A phenylalanine on a β-strand of the target, an LSM domain protein, is the landmark of this site, and the starting nanobody (VHH) reaches it with all of its CDRs. Every structure and outcome here is a computed prediction, and none comes from an assay.

Target sequence: MTYDEVKRFLHKKIIVTDIDGNRIKGIFTNTVSEYDTSSGKEEIELDAGKVFYGIPLDEIKDIIEIK

Starting nanobody: QVQLQESGGGLVAAGGSLRLSCAASGNLGILRFVGWYRQAPGKERELVASISIGGSTVYADSVKGRFTISRDNAKNTVYLAMASLKPEDTAVYYCAAIDRDKKYVPPYDEGVYDYWGQGTQVTVSS

A model of the two together, with the target as the first chain:
Amino acid sequence: MTYDEVKRFLHKKIIVTDIDGNRIKGIFTNTVSEYDTSSGKEEIELDAGKVFYGIPLDEIKDIIEIK
Amino acid sequence: QVQLQESGGGLVAAGGSLRLSCAASGNLGILRFVGWYRQAPGKERELVASISIGGSTVYADSVKGRFTISRDNAKNTVYLAMASLKPEDTAVYYCAAIDRDKKYVPPYDEGVYDYWGQGTQVTVSS
Repeated sequence: MTYDEVKRFLHKKIIVTDIDGNRIKGIFTNTVSEYDTSSGKEEIELDAGKVFYGIPLDEIKDIIEIK
Repeated sequence: QVQLQESGGGLVAAGGSLRLSCAASGNLGILRFVGWYRQAPGKERELVASISIGGSTVYADSVKGRFTISRDNAKNTVYLAMASLKPEDTAVYYCAAIDRDKKYVPPYDEGVYDYWGQGTQVTVSS
């Protein structure tokens, strides 16, 4: 996905489906620019409670909001 | 490779405030999380607060509302503002950092922190 596609989900509870089919639930807390990631790619940060996920935008297949 | 230097510790009266600083230097990797652990005499080392490169924060329940972690990426420095200090906050405070970019980062697990400072003493008198 692109930044323009993900930005509307910022600060929302979401489920991310990655390109491997993994589903990760959490709060979309921040984006991290490609200059600040070890991947060299823009990522989202996902707060899943005890753990945080850093997911590159090009590894995101789909996002749904949990209301 | 990364060296962490704490500062700002000392003796303070109960109800007082301190600000700890952690400056990172040396061959910098990406510091995914930078935070603070503390260890009181006879106790296990525990997380106090941690902040991600993106600005997401975690706090121990015992310090929520009293402590604020912040990050200045331009100075490569993390701050812990401690207010309403209590005698039970007396401990050695360690700066710690995670430099790995993983799909999965458990900031509450001290075993994932790659770099540790030498510690700074905070003593809160009654």

Numbering runs sequentially along each chain, without an antibody scheme. The phenylalanine is target F52, contacted by binder F33, S56, V58 and P107, while binder V105 hydrogen-bonds to its backbone. Nearby lie the target's acidic D36, E43 and E45 and its polar T29 and N30. All substitutions are in the binder. Each variant is built from and compared with the reference, the best design up to that point.

## Variant 1: G54F and Y104R

Binder G54 in CDR2 grazes target N30, V32 and E45, and Y104 in CDR3 rests against target Y53. With phenylalanine and arginine in their places, the variant underperforms in silico, and the reference stays. The model cannot place it reliably. The new ring may crowd the target, or arginine may be a poor partner for Y53, but the effects cannot be separated.

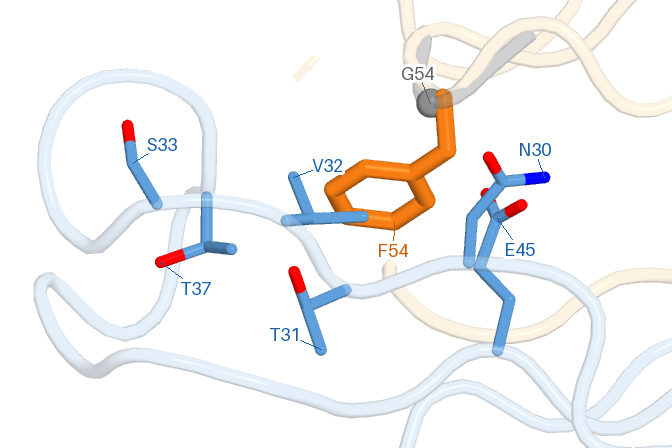
G54F laid onto the reference pose near target N30, V32 and E45, with the old side chain gray, the new one orange and target residues blue. Throughout, dashed lines are the polar contacts of just the one model drawn; a bond that most other predictions lack is treated as absent in the text.

## Variant 2: G54P

The same glycine, in light contact with target N30, V32 and E45, becomes proline. Predicted affinity increases sharply, and this variant becomes the reference. Proline fits against all of those residues, although binder I53 loses its contact with target V32. The compact ring probably fills space that glycine leaves empty, and it may also stiffen CDR2 in a useful shape.

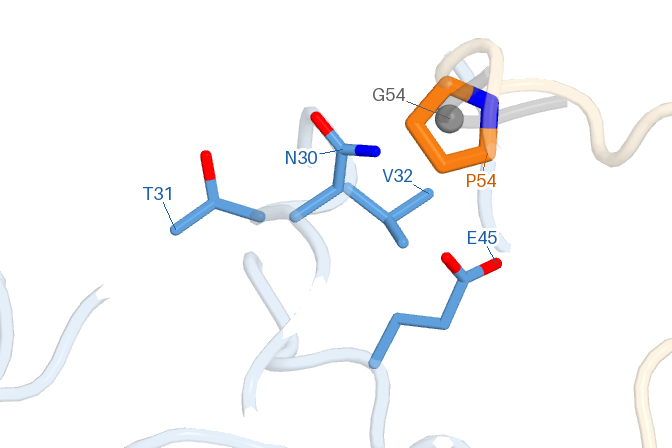
G54P beside target N30, T31, V32 and E45.

## Variant 3: I30T

Binder I30 in CDR1, which leans on target D36 and T37, is replaced by threonine. The variant is less likely to bind, by the model, and is set aside. T30 makes no lasting contact with the target, which suggests that the shorter, more polar side chain lacks the reach of isoleucine.

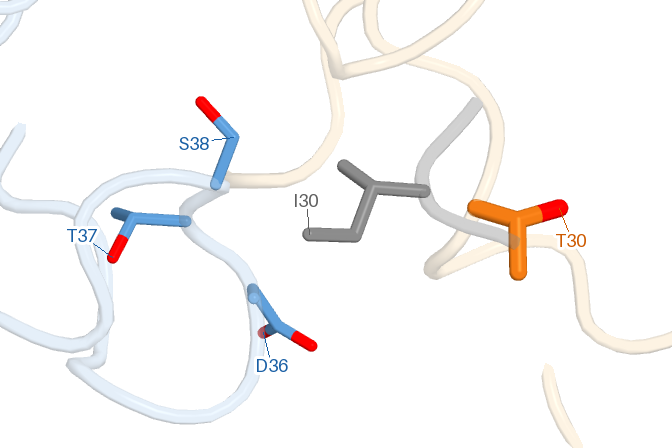
I30T near target D36, T37 and S38.

## Variant 4: G55T and K103L

Binder G55 in CDR2 just brushes target N30, while K103 in CDR3 shares a backbone hydrogen bond with target G54. Together, threonine and leucine have a strongly negative predicted effect, and neither is kept. No dependable complex emerges. Threonine may strain a turn that needs glycine, and leucine removes a positive charge near an acidic surface, so either could be responsible.

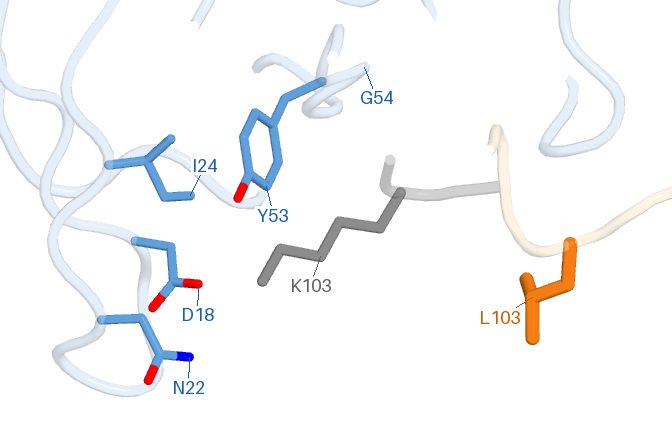
K103L laid onto the reference pose, with target I24, Y53 and G54.

## Variant 5: K103R and P107I

Binder K103, with its backbone bond to target G54, becomes arginine, and P107, which lies against target F52, becomes isoleucine. The pair outperforms the reference in silico, and both carry forward.

R103 keeps the backbone bond, adds another hydrogen bond to target G54, contacts P56 and forms a salt bridge with E59. I107 stays on target F52 and gains a backbone hydrogen bond with K50, plausibly because it has the amide hydrogen that proline lacks. Elsewhere, binder R32 switches its salt bridge from target E45 to E43, and binder P54 leaves E45. Either substitution could account for the gain.

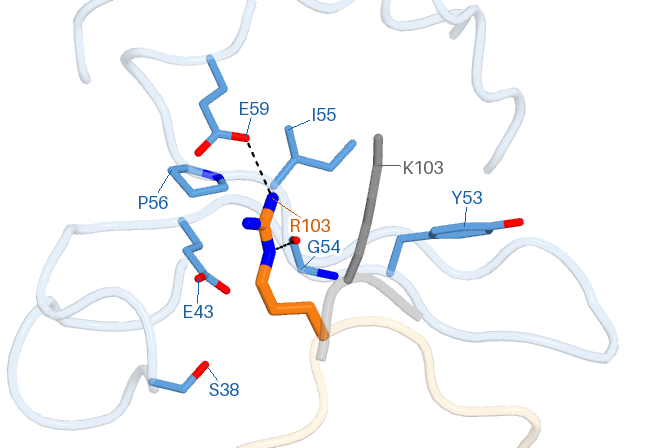
K103R among target E43, G54, P56 and E59.

## Variant 6: F33Y

Binder F33 in CDR1 sits against target F52, and tyrosine adds a hydroxyl to its ring. The result is inferior by the score, so phenylalanine stays. Y33 still meets target F52, but binder I30 loses its contact with target D36. The hydroxyl gains no hydrogen bond to the target, so it may be a polar burden that nudges CDR1 aside.

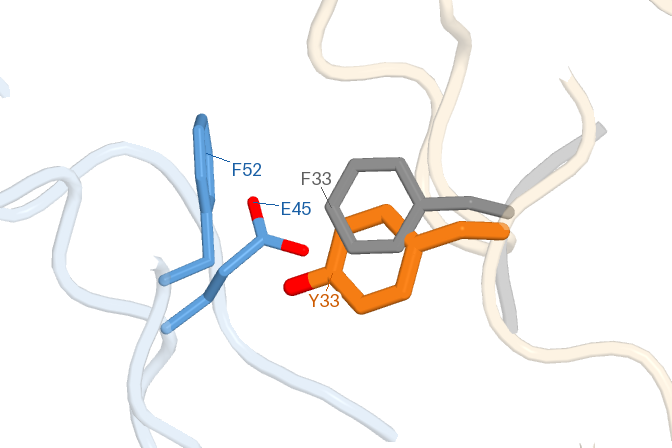
F33Y beside target E45 and F52.

## Variant 7: P54L

Leucine replaces binder P54, which now rests on target N30 and V32. Predicted affinity decreases steeply, and proline is retained. The model finds no convincing arrangement of the complex. Hydrophobicity alone seems insufficient here: leucine projects farther than proline and does not restrain the backbone in the same way.

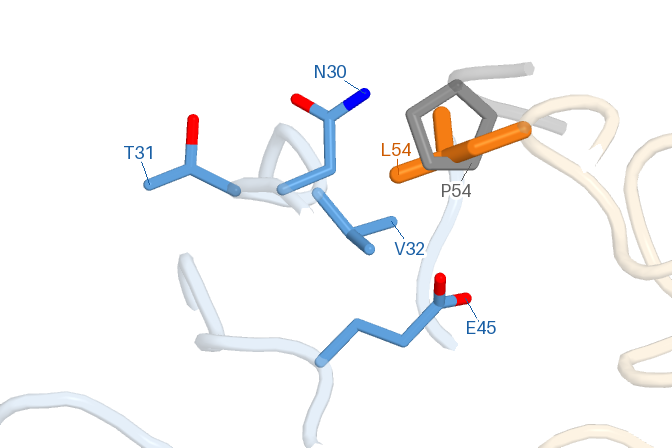
P54L near target N30, T31, V32 and E45.

## Variant 8: I107Q

Binder I107, which touches target F52 and bonds to the backbone of K50, becomes glutamine. The predicted effect is negative, leaving the reference unchanged. Q107 still reaches F52, but the K50 bond disappears, and added contacts from binder P54 to target N30, T31 and E45 do not compensate. Glutamine also has an amide hydrogen, so that alone is not enough. The branched, nonpolar isoleucine probably helps hold the backbone in position.

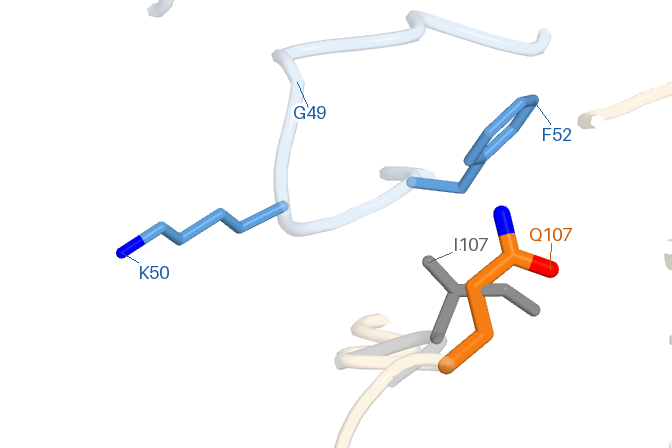
I107Q with target G49, K50 and F52.

## Variant 9: S56H

Binder S56 in CDR2 hydrogen-bonds to target T29, N30 and E45. With histidine there, the variant is far less likely to bind, by the model, and is dropped. H56 lies against target T29 and F52 but makes none of those bonds. Binder P54 regains target E45, while I107 loses its backbone bond to target K50. A ring appears to be a poor substitute for a small hydroxyl in this polar cluster.

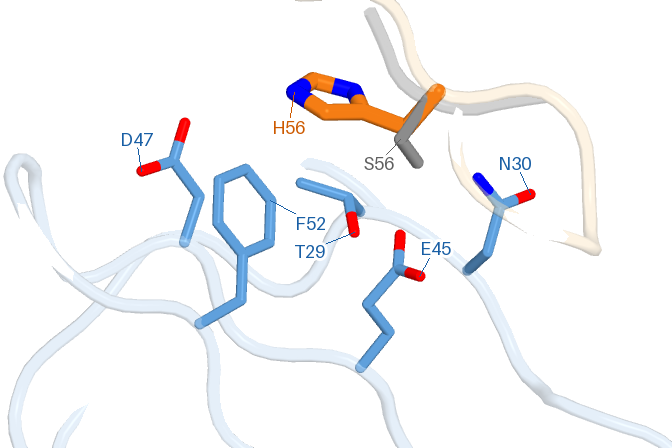
S56H among target T29, N30, E45 and F52.

## Variant 10: Y104I

Isoleucine takes the place of binder Y104, which covers target V51 and Y53. This variant is superior by the score and takes over as the reference. I104 keeps only the Y53 contact, so the contacts do not explain the gain. One possibility is that a β-branched residue favors the extended backbone with which this part of CDR3 pairs with the target strand.

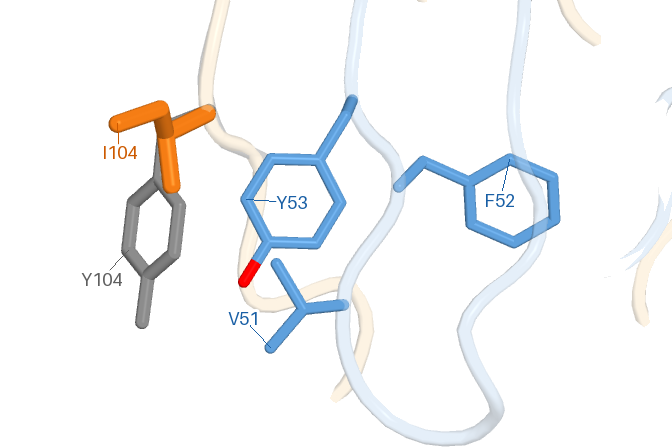
Y104I beside target V51, F52 and Y53.

## Variant 11: S56K

Binder S56, still bonded to target T29, N30 and E45, becomes lysine. The variant underperforms by a wide margin in silico, and serine stays. Its placement on the target is too uncertain to read. Although target E45 offers an opposite charge, lysine is probably too long for a space that suits a short hydroxyl side chain.

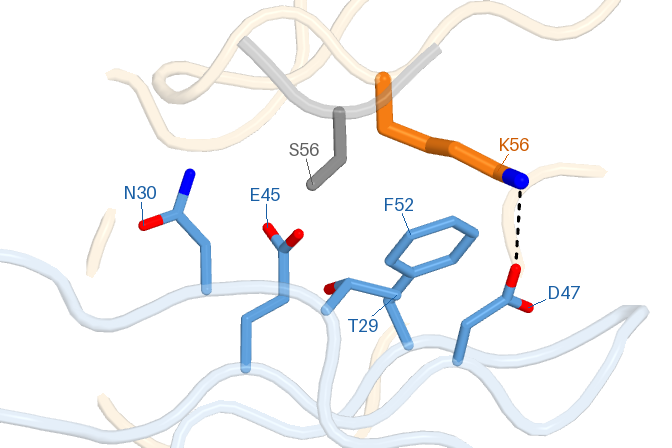
S56K near target T29, N30, E45 and D47.

## Variant 12: S56T

Threonine now replaces the serine that bonds to target T29, N30 and E45. Predicted affinity is essentially unchanged, so the reference stands. T56 keeps the bonds to N30 and E45 and rests against T29 and F52, while binder P54 gains a backbone hydrogen bond to target N30. Retaining the hydroxyl seems to preserve what matters, with room for an extra methyl group.

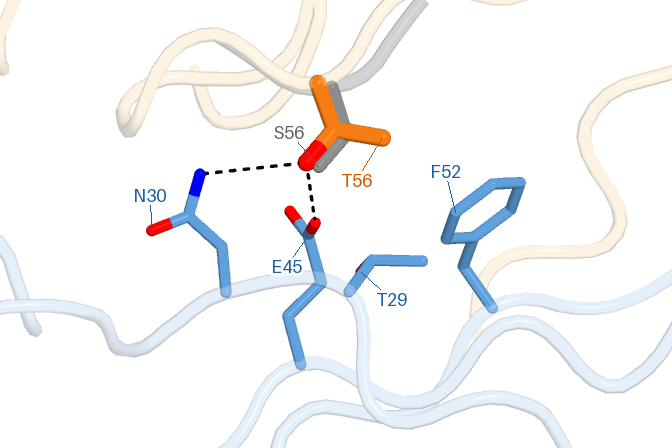
S56T with target T29, N30, E45 and F52.

## Variant 13: L31F, S56T and V58I

Binder L31 in CDR1 has no persistent target contact, S56 bonds to target T29, N30 and E45, and V58 in CDR2 touches target F52. With phenylalanine, threonine and isoleucine respectively, predicted affinity increases, and all three enter the reference.

F31 also stays clear of the target. T56 bonds to target N30 and E45 and touches T29, and I58 remains on F52. Binder P54 gains its backbone bond to target N30, and R103 settles against target G54. Since S56T alone is neutral, the gain probably involves the other substitutions, perhaps through fuller cover of F52 or a better supported CDR1, but neither is tested alone.

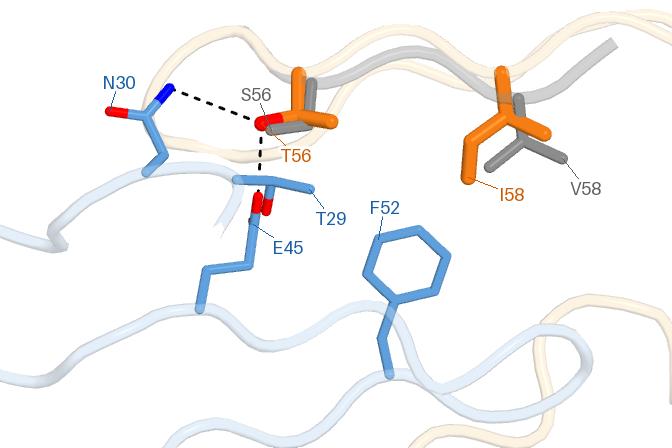
S56T and V58I with target T29, N30, E45 and F52.

## Variant 14: R103G

Binder R103 bonds to the backbone of target G54, lies against G54 and P56, and pairs with E59. Replacing it with glycine has a negative predicted effect, and arginine is kept. Only the backbone bond survives, and binder R100 also loses its contact with target S38. The arginine side chain thus appears to contribute in its own right, though glycine may also loosen the loop.

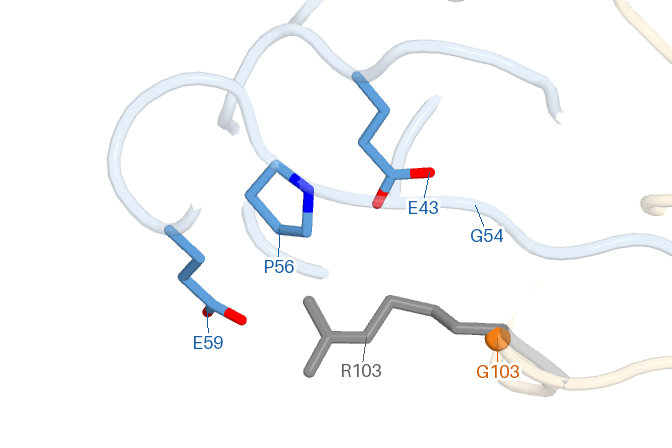
R103G near target E43, G54, P56 and E59.

## Variant 15: P54D

Aspartate replaces binder P54, which contacts target N30 and V32 and bonds to N30 through its backbone. The variant is greatly inferior by the score and goes no further. The model yields no trustworthy pose. A likely cause is a negative charge placed beside target E45 and the nonpolar V32, added to the loss of proline's rigidity.

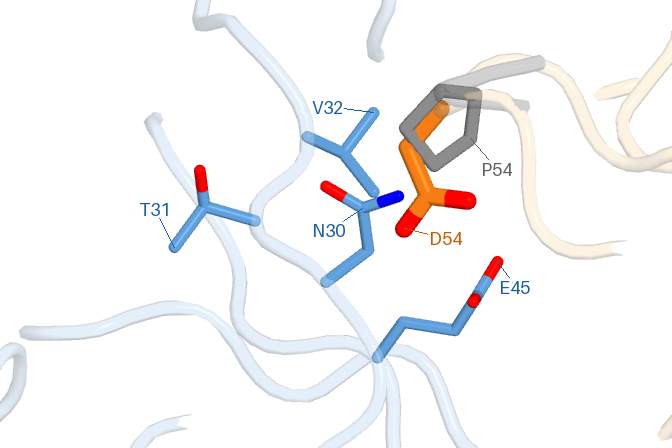
P54D laid onto the reference pose, beside target N30, V32 and E45.

## Variant 16: R32L

Binder R32 in CDR1, the salt-bridge partner of target E43, becomes leucine. Predicted affinity decreases, so the reference holds. L32 finds no stable contact. Binder R100 trades its contact with target S38 for a hydrogen bond to the Y35 backbone, and R103 no longer lies against target G54. This acidic patch seems to favor a long, positively charged partner.

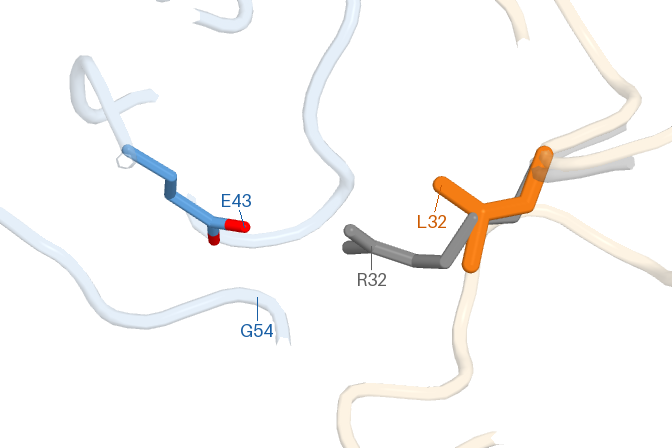
R32L near target E43 and G54.

## Variant 17: S52A, G55K and R103A

Binder S52 in CDR2 hydrogen-bonds to target E45, G55 skims target N30, and R103 engages target G54, P56 and E59. With alanine, lysine and alanine respectively, the design is much less likely to bind, by the model, and none is adopted. No well-defined complex is predicted. Losing a hydroxyl, a flexible glycine and a salt bridge could each hurt, and their shares are unknown.

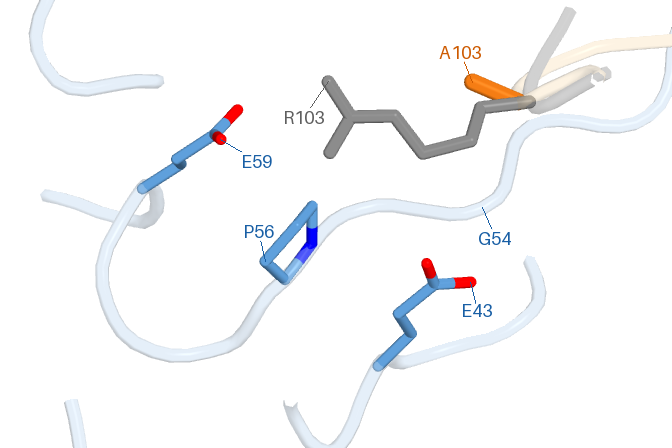
R103A laid onto the reference pose, with target E43, G54, P56 and E59.

## Variant 18: P54G, R103H and I104V

Binder P54 rests on target N30 and V32, R103 engages target G54, P56 and E59, and I104 touches target Y53. Changed to glycine, histidine and valine, the variant underperforms in silico, and the reference remains.

Binder G54 makes backbone bonds to target N30 and E45 but lacks proline's packing. H103 bonds to target E43 and G54 while giving up P56 and E59, and V104 stays on Y53. Binder S52 and T56 move against target F52 as I58 and I107 leave it, and T56 gains a bond to target T29. Earlier variants make the loss of proline and arginine plausible causes, though none is isolated here.

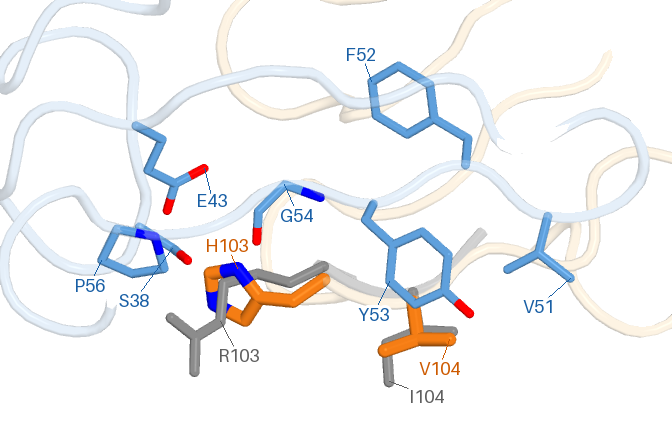
R103H and I104V with target E43, Y53, G54 and P56.

## What the target favors

The best design overall is variant 13, which carries L31F, G54P, S56T, V58I, K103R, Y104I and P107I. It far outperforms the starting nanobody in silico, and its interface is predicted with confidence.

Final sequence: QVQLQESGGGLVAAGGSLRLSCAASGNLGIFRFVGWYRQAPGKERELVASISIPGTTIYADSVKGRFTISRDNAKNTVYLAMASLKPEDTAVYYCAAIDRDKRIVPIYDEGVYDYWGQGTQVTVSS

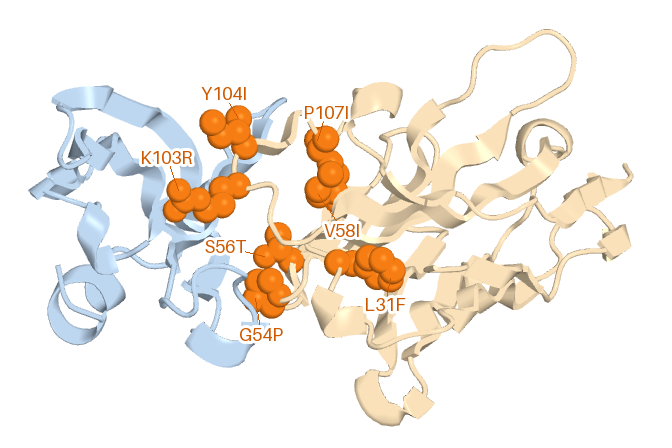
The final complex, with the target pale blue, the binder pale orange and side chains that differ from the start as orange spheres.

The predictions favor a nonpolar surround for target F52, supplied by binder F33, I58, V105 and I107. CDR3 pairs its backbone with target K50, F52 and G54, and isoleucine is preferred to tyrosine at binder 104, against target Y53. In CDR2, they favor proline at 54 and a small hydroxyl side chain, serine or threonine, at 56. Arginines at binder 32 and 103 meet target E43 and E59.

The modelled results argue against leucine or aspartate at binder 54, long or bulky residues at 56, tyrosine at 33, glutamine at 107, threonine at 30 and removal of either arginine. Binder S52, which bonds to target E45, and G55 are sensible to keep, although they are changed only in combinations and the evidence for them is weaker.